Client: What surface does this antibody Fv cover on its target, an AlpA family phage regulatory protein from Flavobacterium sp.?

The target sequence is: MKPVKILRLPEVLERYGKKETSYREAMASGLVPMFVQLGGRSVGVPEHELDQVIRARIAGLSDDEIRKLVTRIHEERARIAAELIGGAA

The starting design is: VH: QVQLQESGPGLVKPSQTLSLSCTVSGGSVSSSWDQWSWIRQYPGKGLEWIGYIYANGNALYNPSLKSRITISQHTSENQFSLKLNSVTVADTAVYYCARKEMKLGRPNGLDIWGQGTMVTVSS VL: QSVLTQPPSASGSPGQSVTISCTGTSSLMGLLSRVSWYQHHPGKAPKLIISEDSNRPSGVPDRFSGSKSGNTASLTVSGLQAEDEAEYYCSSWLFSVVAVFGGGTKLTVL

A model of the two together, with the target as the first chain:
């Protein structure tokens, strides 16, 4: 398995290149990955997920194409969650 | 204030498609801040999440049900819908629509629910 | 059976406190999950009373509190009132995208 790095919020905003308010608006619109919880009040985004979205922006993909990408990213999270739920039973 | 109301048939025969609608009042189904959800409650048992639809019309489904579900947005009617194919008696449940509200930063909860509609699958 | 375990029933007298537990595996209840609680009076819409383990939405009385420690989340209802008689469901949210629910607890006010 490849190592997974979760970027904390300051790193997420630095890479995204905008303020937290802008990231949260994009998140609500389905244009960036949703935060994952890191304990306490901390949130983050898996590095590979954020990188995919940034690369799509650089490549000039439309908002609609980016929303489809983000949906696929969240579907992978749901698949992983289902494995954890099934293993818990 | 946002309110949700489910509608649809109370009885469906096995192997048919269950179709339900949820009407949104006091808000817009196309609000970018909201995700519109379906949940069901088995008789005498707990709840099961079915899926969400985003403002852009894309949906995220429970993987255990994904092959049978379609959730759609109907902006002109200010509604969203659930279709569940090939139903069996095991799909008998109270079906709820609900809102997952994103603006206040609380994505891990459903803050507004409909009253629910009972659907029985029986010949 | 539910992957989140709640007691089937709980009870208390008016003015007392009652705590309802919700237990799952470390996969379901760990640091990457968040718990919400719902109150359901028969014939009415379910109501969100706790989200994000311990957040109380606007309009929910402060006598409702939530916590999570280890693999167990707890809902505490203090100053118990007759209107608190209802079913209570916990839910664990994974990666902010998937929810699983407990089997519910019927709270009786004696």
């Amino acid at each position: 398995m490849k190592p997974v790095k979760i970027l904390r919020l300051p790193e997420v905003l630095e890479r995204y290149g905008k303020k937290e308010t802008s990231y949260r608006e994009a998140m609500a619109s389905g244009l960036v990955p949703m935060f994952v919880q890191l304990g306490g009040r901390s949130v983050g985004v898996p590095e590979h997920e954020l990188d995919q979205v940034i690369r799509a922006r650089i490549a000039g993909l439309s908002d609609d194409e980016i929303r489809k990408l983000v949906t696929r990213i969240h579907e992978e999270r749901a698949r992983i969650a289902a494995e954890l739920i099934g293993g818990a039973a | 204030q946002v309110q949700l109301q489910e509608s649809g048939p109370g009885l469906v025969k096995p192997s048919q498609t269950l179709s339900l609608s949820c009407t949104v009042s006091g808000g817009s189904v196309s609000s970018s801040w909201d995700q519109w959800s379906w949940i069901r409650q088995y008789p005498g048992k707990g709840l099961e999440w079915i899926g969400y639809i985003y403002a852009n019309g894309n949906a995220l489904y429970n993987p255990s049900l994904k092959s049978r579900i379609t959730i759609s947005q109907h902006t002109s009617e200010n509604q969203f819908s659930l279709k569940l194919n090939s139903v069996t008696v095991a799909d008998t449940a109270v079906y709820y629509c609900a809102r997952k509200e994103m603006k206040l930063g609380r994505p891990n909860g459903l803050d507004i629910w409909g009253q629910g509609t009972m659907v029985t699958v029986s010949s | 059976q539910s992957v989140l375990t709640q007691p089937p029933s709980a009870s208390g007298s008016p003015g007392q406190s009652v705590t309802i537990s919700c237990t799952g595996t470390s996969s379901l209840m760990g640091l990457l999950s968040r718990v919400s609680w719902y109150q359901h009076h028969p014939g009415k819409a379910p109501k969100l009373i706790i989200s994000e383990d311990s957040n109380r939405p606007s309009g929910v009385p402060d006598r409702f509190s939530g916590s999570k420690s280890g693999n167990t989340a707890s809902l505490t209802v203090s100053g118990l009132q007759a209107e608190d008689e209802a079913e209570y469901y916990c839910s664990s949210w994974l990666f902010s995208v998937v929810a699983v629910f407990g089997g519910g607890t019927k709270l009786t006010v004696l």

Consultant: It covers the target's C-terminal helices, a neighbouring strand and loop, and part of an earlier helix. All structures and outcomes here come from computational predictions of the interface, not from measurement. Numbering is sequential along each chain, with no antibody scheme.

Client: What does the first candidate, heavy-chain L60P in CDR-H2, do?

Consultant: Predicted affinity falls. The leucine rests against target H74 and E75, while with proline no reliable binding pose emerges. Proline is shorter and constrains the backbone, and either could matter.

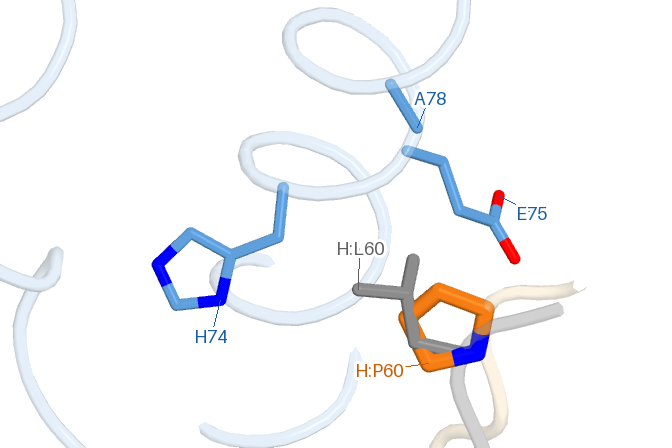
Heavy-chain L60P is laid onto the earlier design's pose near target H74, E75 and A78, with the old side chain gray, the new one orange and target residues blue. In every panel, a dashed line is a polar contact in that particular model; the text counts only contacts that most of the models share.

Client: And light-chain L31F, in CDR-L1?

Consultant: It scores about level with the start, which we keep. The leucine only grazes target Q37, L38 and G39, and phenylalanine finds no consistent contact. A few contacts shift elsewhere, but this position seems to contribute little.

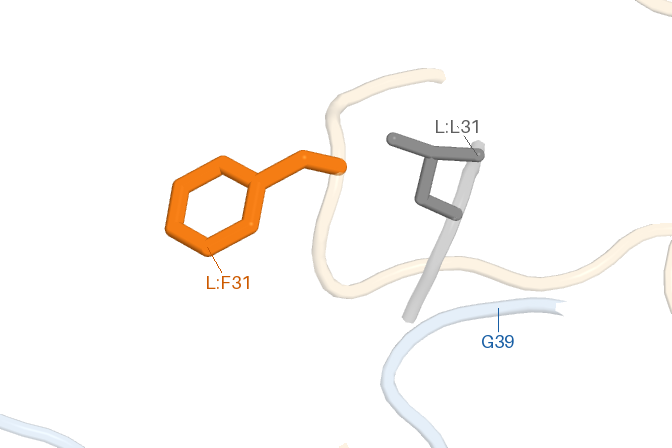
Light-chain L31F is shown near target G39.

Client: What about heavy-chain Y54Q and G105F with light-chain R34H?

Consultant: Predicted affinity rises, making this the best design so far. In CDR-H3, the glycine hardly reaches target R24, whereas phenylalanine lies against R24, M27 and F35. In CDR-H2, Y54Q gives up a hydrogen bond to target H74 and just brushes M34. In CDR-L1, R34H stays against target Q37 but loses hydrogen bonds to it and the G40 backbone. Burying the new ring plausibly outweighs those losses, though the mutations aren't separated.

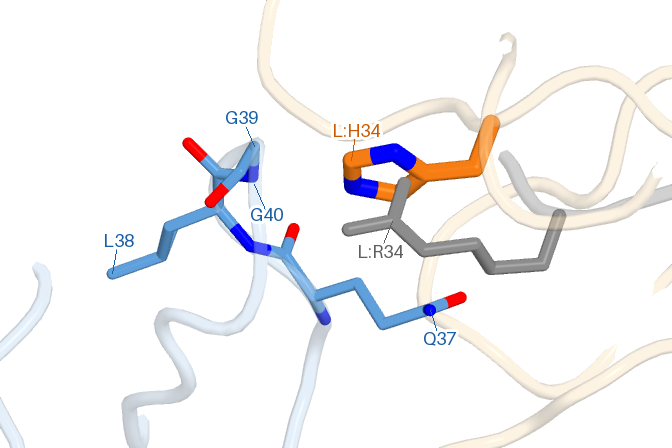
Light-chain R34H is shown with target Q37, L38, G39 and G40.

Client: Building on that, how do heavy-chain N56L and P107T with light-chain V98D fare?

Consultant: They bring a large predicted loss, with no dependable pose. Beforehand, heavy-chain N56 touches target S29 and G30, heavy-chain P107 touches Q37, and light-chain V98 in CDR-L3 covers A78 and A81. Aspartate would be poorly compensated against those alanines, but any of the mutations could be responsible.

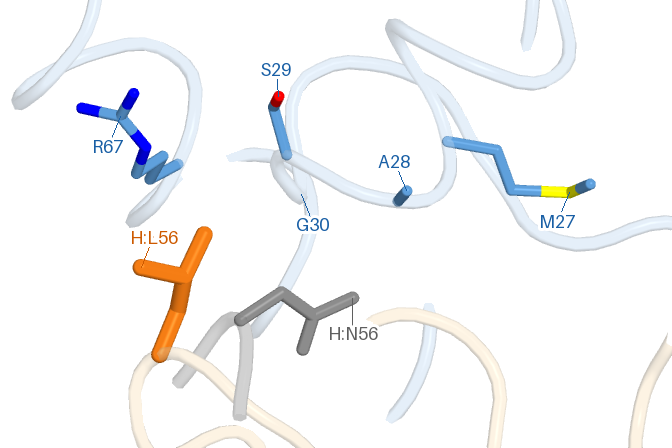
Heavy-chain N56L is laid onto the earlier design's pose near target S29, G30 and R67.

Client: Suppose we take heavy-chain L104Q with light-chain H34T and V97Y?

Consultant: That scores far below the best design so far, and its pose is uncertain. Heavy-chain L104 in CDR-H3 only skims target R24, while light-chain H34 contacts Q37 and V97, in CDR-L3, contacts R77. Tyrosine may be too bulky for the valine's place against the helix, but that is a guess.

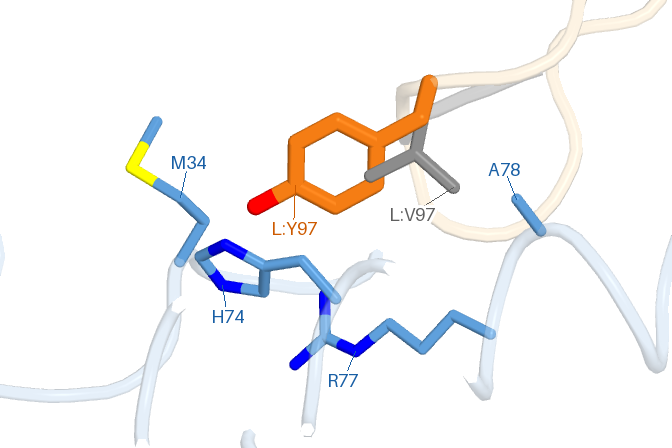
Light-chain V97Y is shown with target M34, H74, R77 and A78.

Client: What does light-chain H34D do alone?

Consultant: Predicted affinity is essentially unchanged, so histidine stays. Both side chains sit against target Q37, suggesting that this contact doesn't need the ring.

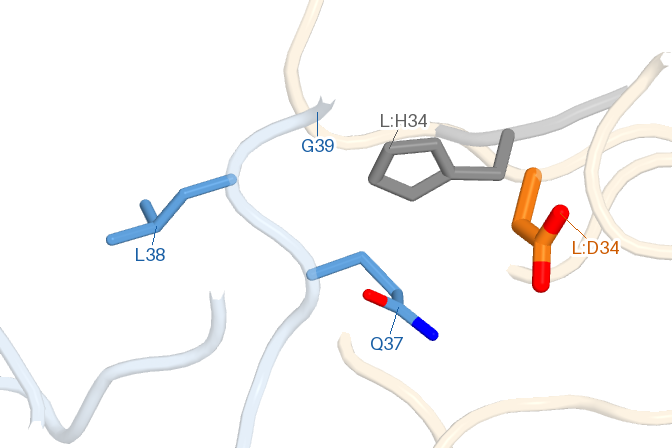
Light-chain H34D is shown beside target Q37, L38 and G39.

Client: And light-chain F95R, in CDR-L3?

Consultant: The predicted effect is strongly negative. The phenylalanine nestles among target R77, I80, A81 and L84, and its backbone hydrogen-bonds to R77. Arginine yields no trustworthy pose, probably because it brings positive charge to a largely nonpolar patch beside another arginine.

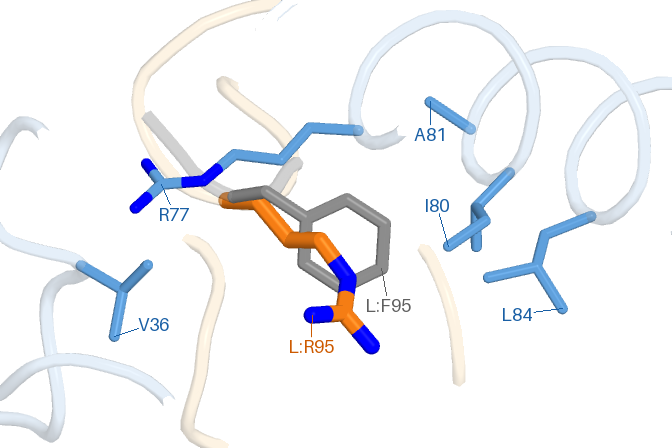
Light-chain F95R is shown with target R77, I80, A81 and L84.

Client: How about heavy-chain N56S and L104G?

Consultant: They give a predicted gain, and both carry forward. In CDR-H2, serine keeps the asparagine's contact with target S29 but drops G30. In CDR-H3, where leucine scarcely meets target R24, the glycine backbone hydrogen-bonds to it. Removing the side chain may let the loop settle closer, although the serine could also contribute.

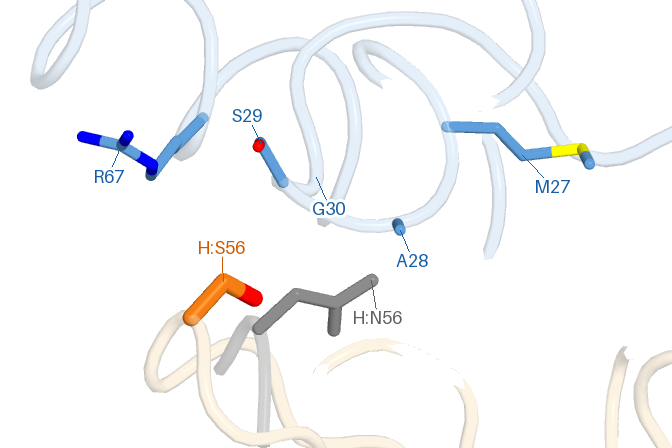
Heavy-chain N56S is shown near target S29, G30 and R67.

Client: What happens with light-chain F95N?

Consultant: It scores below the best design so far. Asparagine keeps the backbone hydrogen bond and contact with target R77, but leaves I80, A81 and L84. Light-chain contacts with target A88 and A89 also disappear. Since the bond survives, the ring's nonpolar packing looks like what is missing.

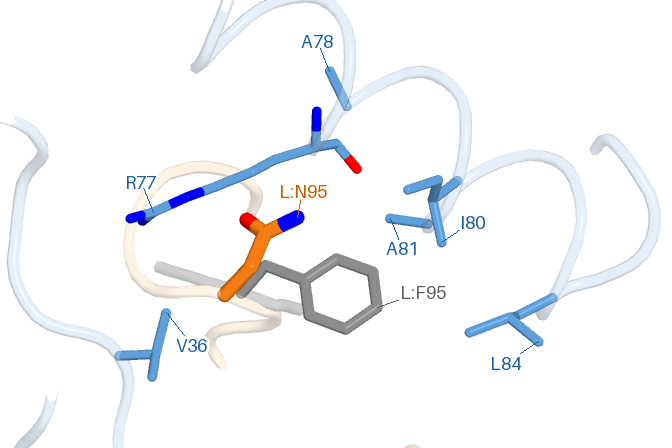
Light-chain F95N is shown with target R77, I80, A81 and L84.

Client: And heavy-chain L60M with light-chain L28Y and L94E?

Consultant: Predicted affinity falls sharply, and no convincing pose remains. Heavy-chain L60 loses its defined place on target H74 and E75, as do light-chain L28, in CDR-L1, on I85 and A88, and L94, in CDR-L3, on A81 and I85. Glutamate against that hydrophobic helix face is a reasonable suspect, but it isn't isolated.

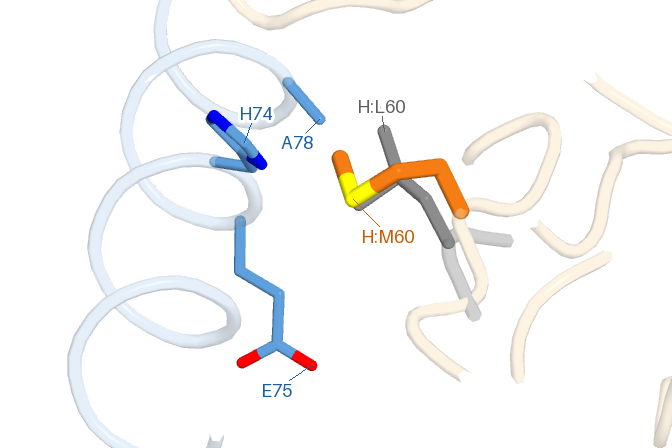
Heavy-chain L60M is laid onto the earlier design's pose near target H74, E75 and A78.

Client: What comes of heavy-chain N58D and F105L with light-chain L94M?

Consultant: A predicted loss. Heavy-chain F105 now presses against target L9, E20 and R24, while leucine makes only glancing contacts. In CDR-H2, N58D keeps a hydrogen bond to target T71 but loses that to the G30 backbone. Light-chain L94M retains target A81 and I85 and adds L84. The missing ring is a plausible cause, though the other mutations share the suspicion.

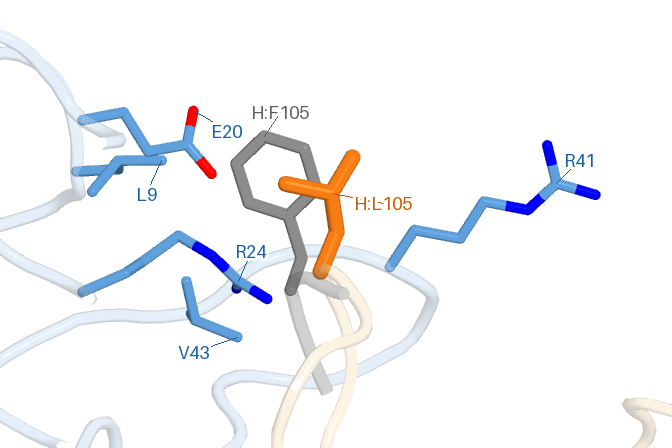
Heavy-chain F105L is shown with target L9, E20, R24 and V43.

Client: What about heavy-chain R106L, in CDR-H3?

Consultant: The predicted effect is positive, so we keep it. Arginine hydrogen-bonds to the target's G40 backbone, whereas leucine lies against R41 and V43. The backbone of heavy-chain F105 also gains a hydrogen bond to target R24. Leucine probably helps by adding nonpolar contact and removing a positive charge near target R41.

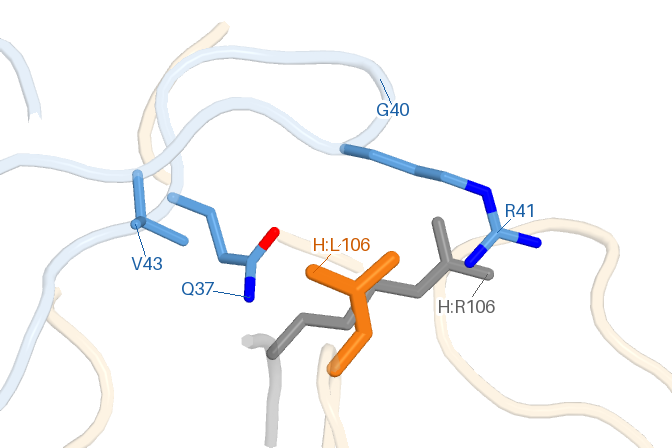
Heavy-chain R106L is shown with target Q37, G40, R41 and V43.

Client: How do heavy-chain N58R and L60F do together?

Consultant: They score far below the best design so far. The asparagine hydrogen-bonds to target T71 and the G30 and R67 backbones. Arginine trades these for a bond to H74, merely touching T71, and phenylalanine keeps H74 but loses E75. Heavy-chain W33, Q54 and S56 also lose contacts with target A28 or S29, suggesting that the larger side chains displace this edge of the antibody.

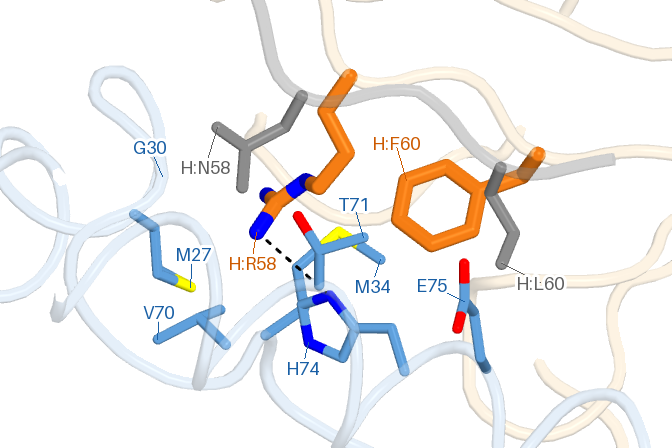
Heavy-chain N58R and L60F are shown with target G30, T71, H74 and E75.

Client: And heavy-chain L60E with light-chain L31I?

Consultant: The predicted loss is large. Glutamate retains target H74 but leaves E75, and heavy-chain Q54 and N58 lose hydrogen bonds to the target backbone. Light-chain L31 now rests on target L38, which isoleucine only brushes. Repulsion between the glutamate and E75 would fit, although the isoleucine may add to the cost.

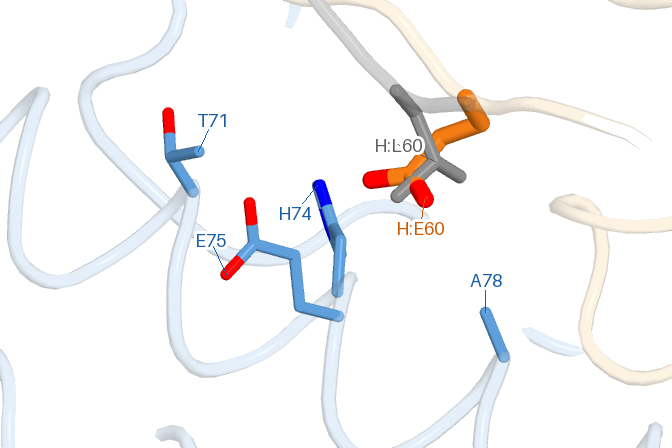
Heavy-chain L60E is shown with target T71, H74, E75 and A78.

Client: What about heavy-chain K100S with light-chain H34D?

Consultant: Predicted affinity rises, and both are kept. Histidine simply touches target Q37, while aspartate adds side-chain and backbone hydrogen bonds to it. At heavy-chain position 100, in CDR-H3, neither residue consistently contacts the target, yet heavy-chain F105 gains M27 and F35, and L106 gains F35. Heavy-chain Q54 and N58 lose their bonds to the target backbone here too, so those seem dispensable. H34D alone was neutral in an earlier design, so K100S may help indirectly, but the intervening mutations could also matter.

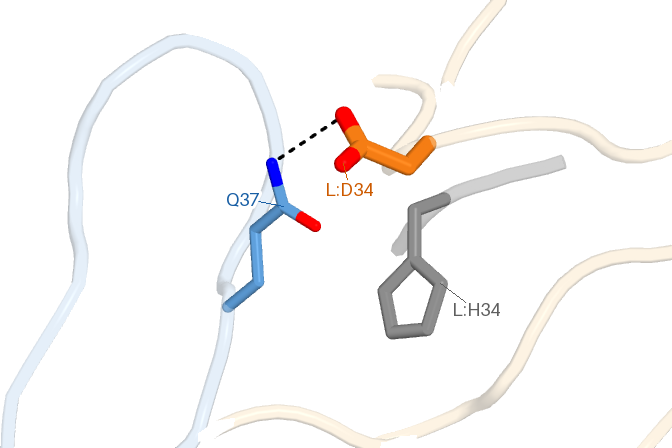
Light-chain H34D is shown with target Q37.

Client: Which design comes out best overall?

Consultant: That last candidate, which scores far above the start and has a confidently predicted interface. It carries heavy-chain Y54Q, N56S, K100S, L104G, G105F and R106L, plus light-chain R34D, reached through histidine.

Its sequence is: VH: QVQLQESGPGLVKPSQTLSLSCTVSGGSVSSSWDQWSWIRQYPGKGLEWIGYIQASGNALYNPSLKSRITISQHTSENQFSLKLNSVTVADTAVYYCARSEMKGFLPNGLDIWGQGTMVTVSS VL: QSVLTQPPSASGSPGQSVTISCTGTSSLMGLLSDVSWYQHHPGKAPKLIISEDSNRPSGVPDRFSGSKSGNTASLTVSGLQAEDEAEYYCSSWLFSVVAVFGGGTKLTVL

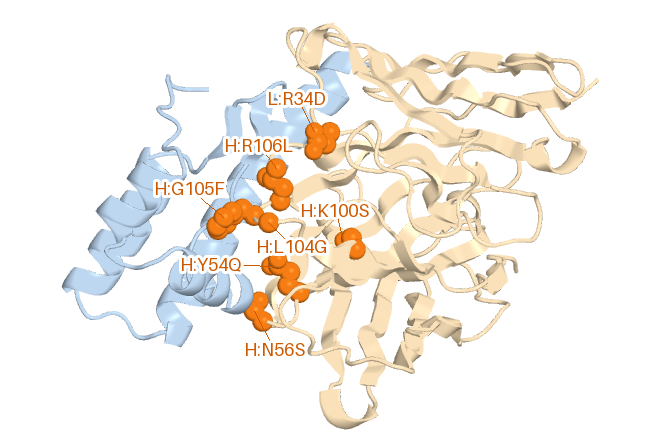
The whole final complex shows the target in pale blue, the binder in pale orange and side chains that differ from the start as orange spheres.

Client: So what does this target want from a binder?

Consultant: The predictions favor nonpolar coverage of the target's helical face from R77 to A88. Light-chain F95 is central, supported by hydrophobic L94, V97, V98 and V100. They also favor an aromatic ring at heavy-chain 105 against target L9, Y23, R24, M27 and F35, flanked by glycine at 104, whose backbone bonds to R24, and leucine at 106 against V43. Polar contacts complete the interface: light-chain D34 bonds to target Q37, and heavy-chain N58 to T71.

The clearest things to avoid are arginine or asparagine at light-chain 95, proline at heavy-chain 60 and arginine at heavy-chain 106. Every candidate replacing heavy-chain L60 scores lower, so leucine is the safer choice there. Acidic residues at light-chain 94 or 98 and extra bulk at heavy-chain 58 or light-chain 97 also look unfavorable, though that evidence comes only from combined mutations.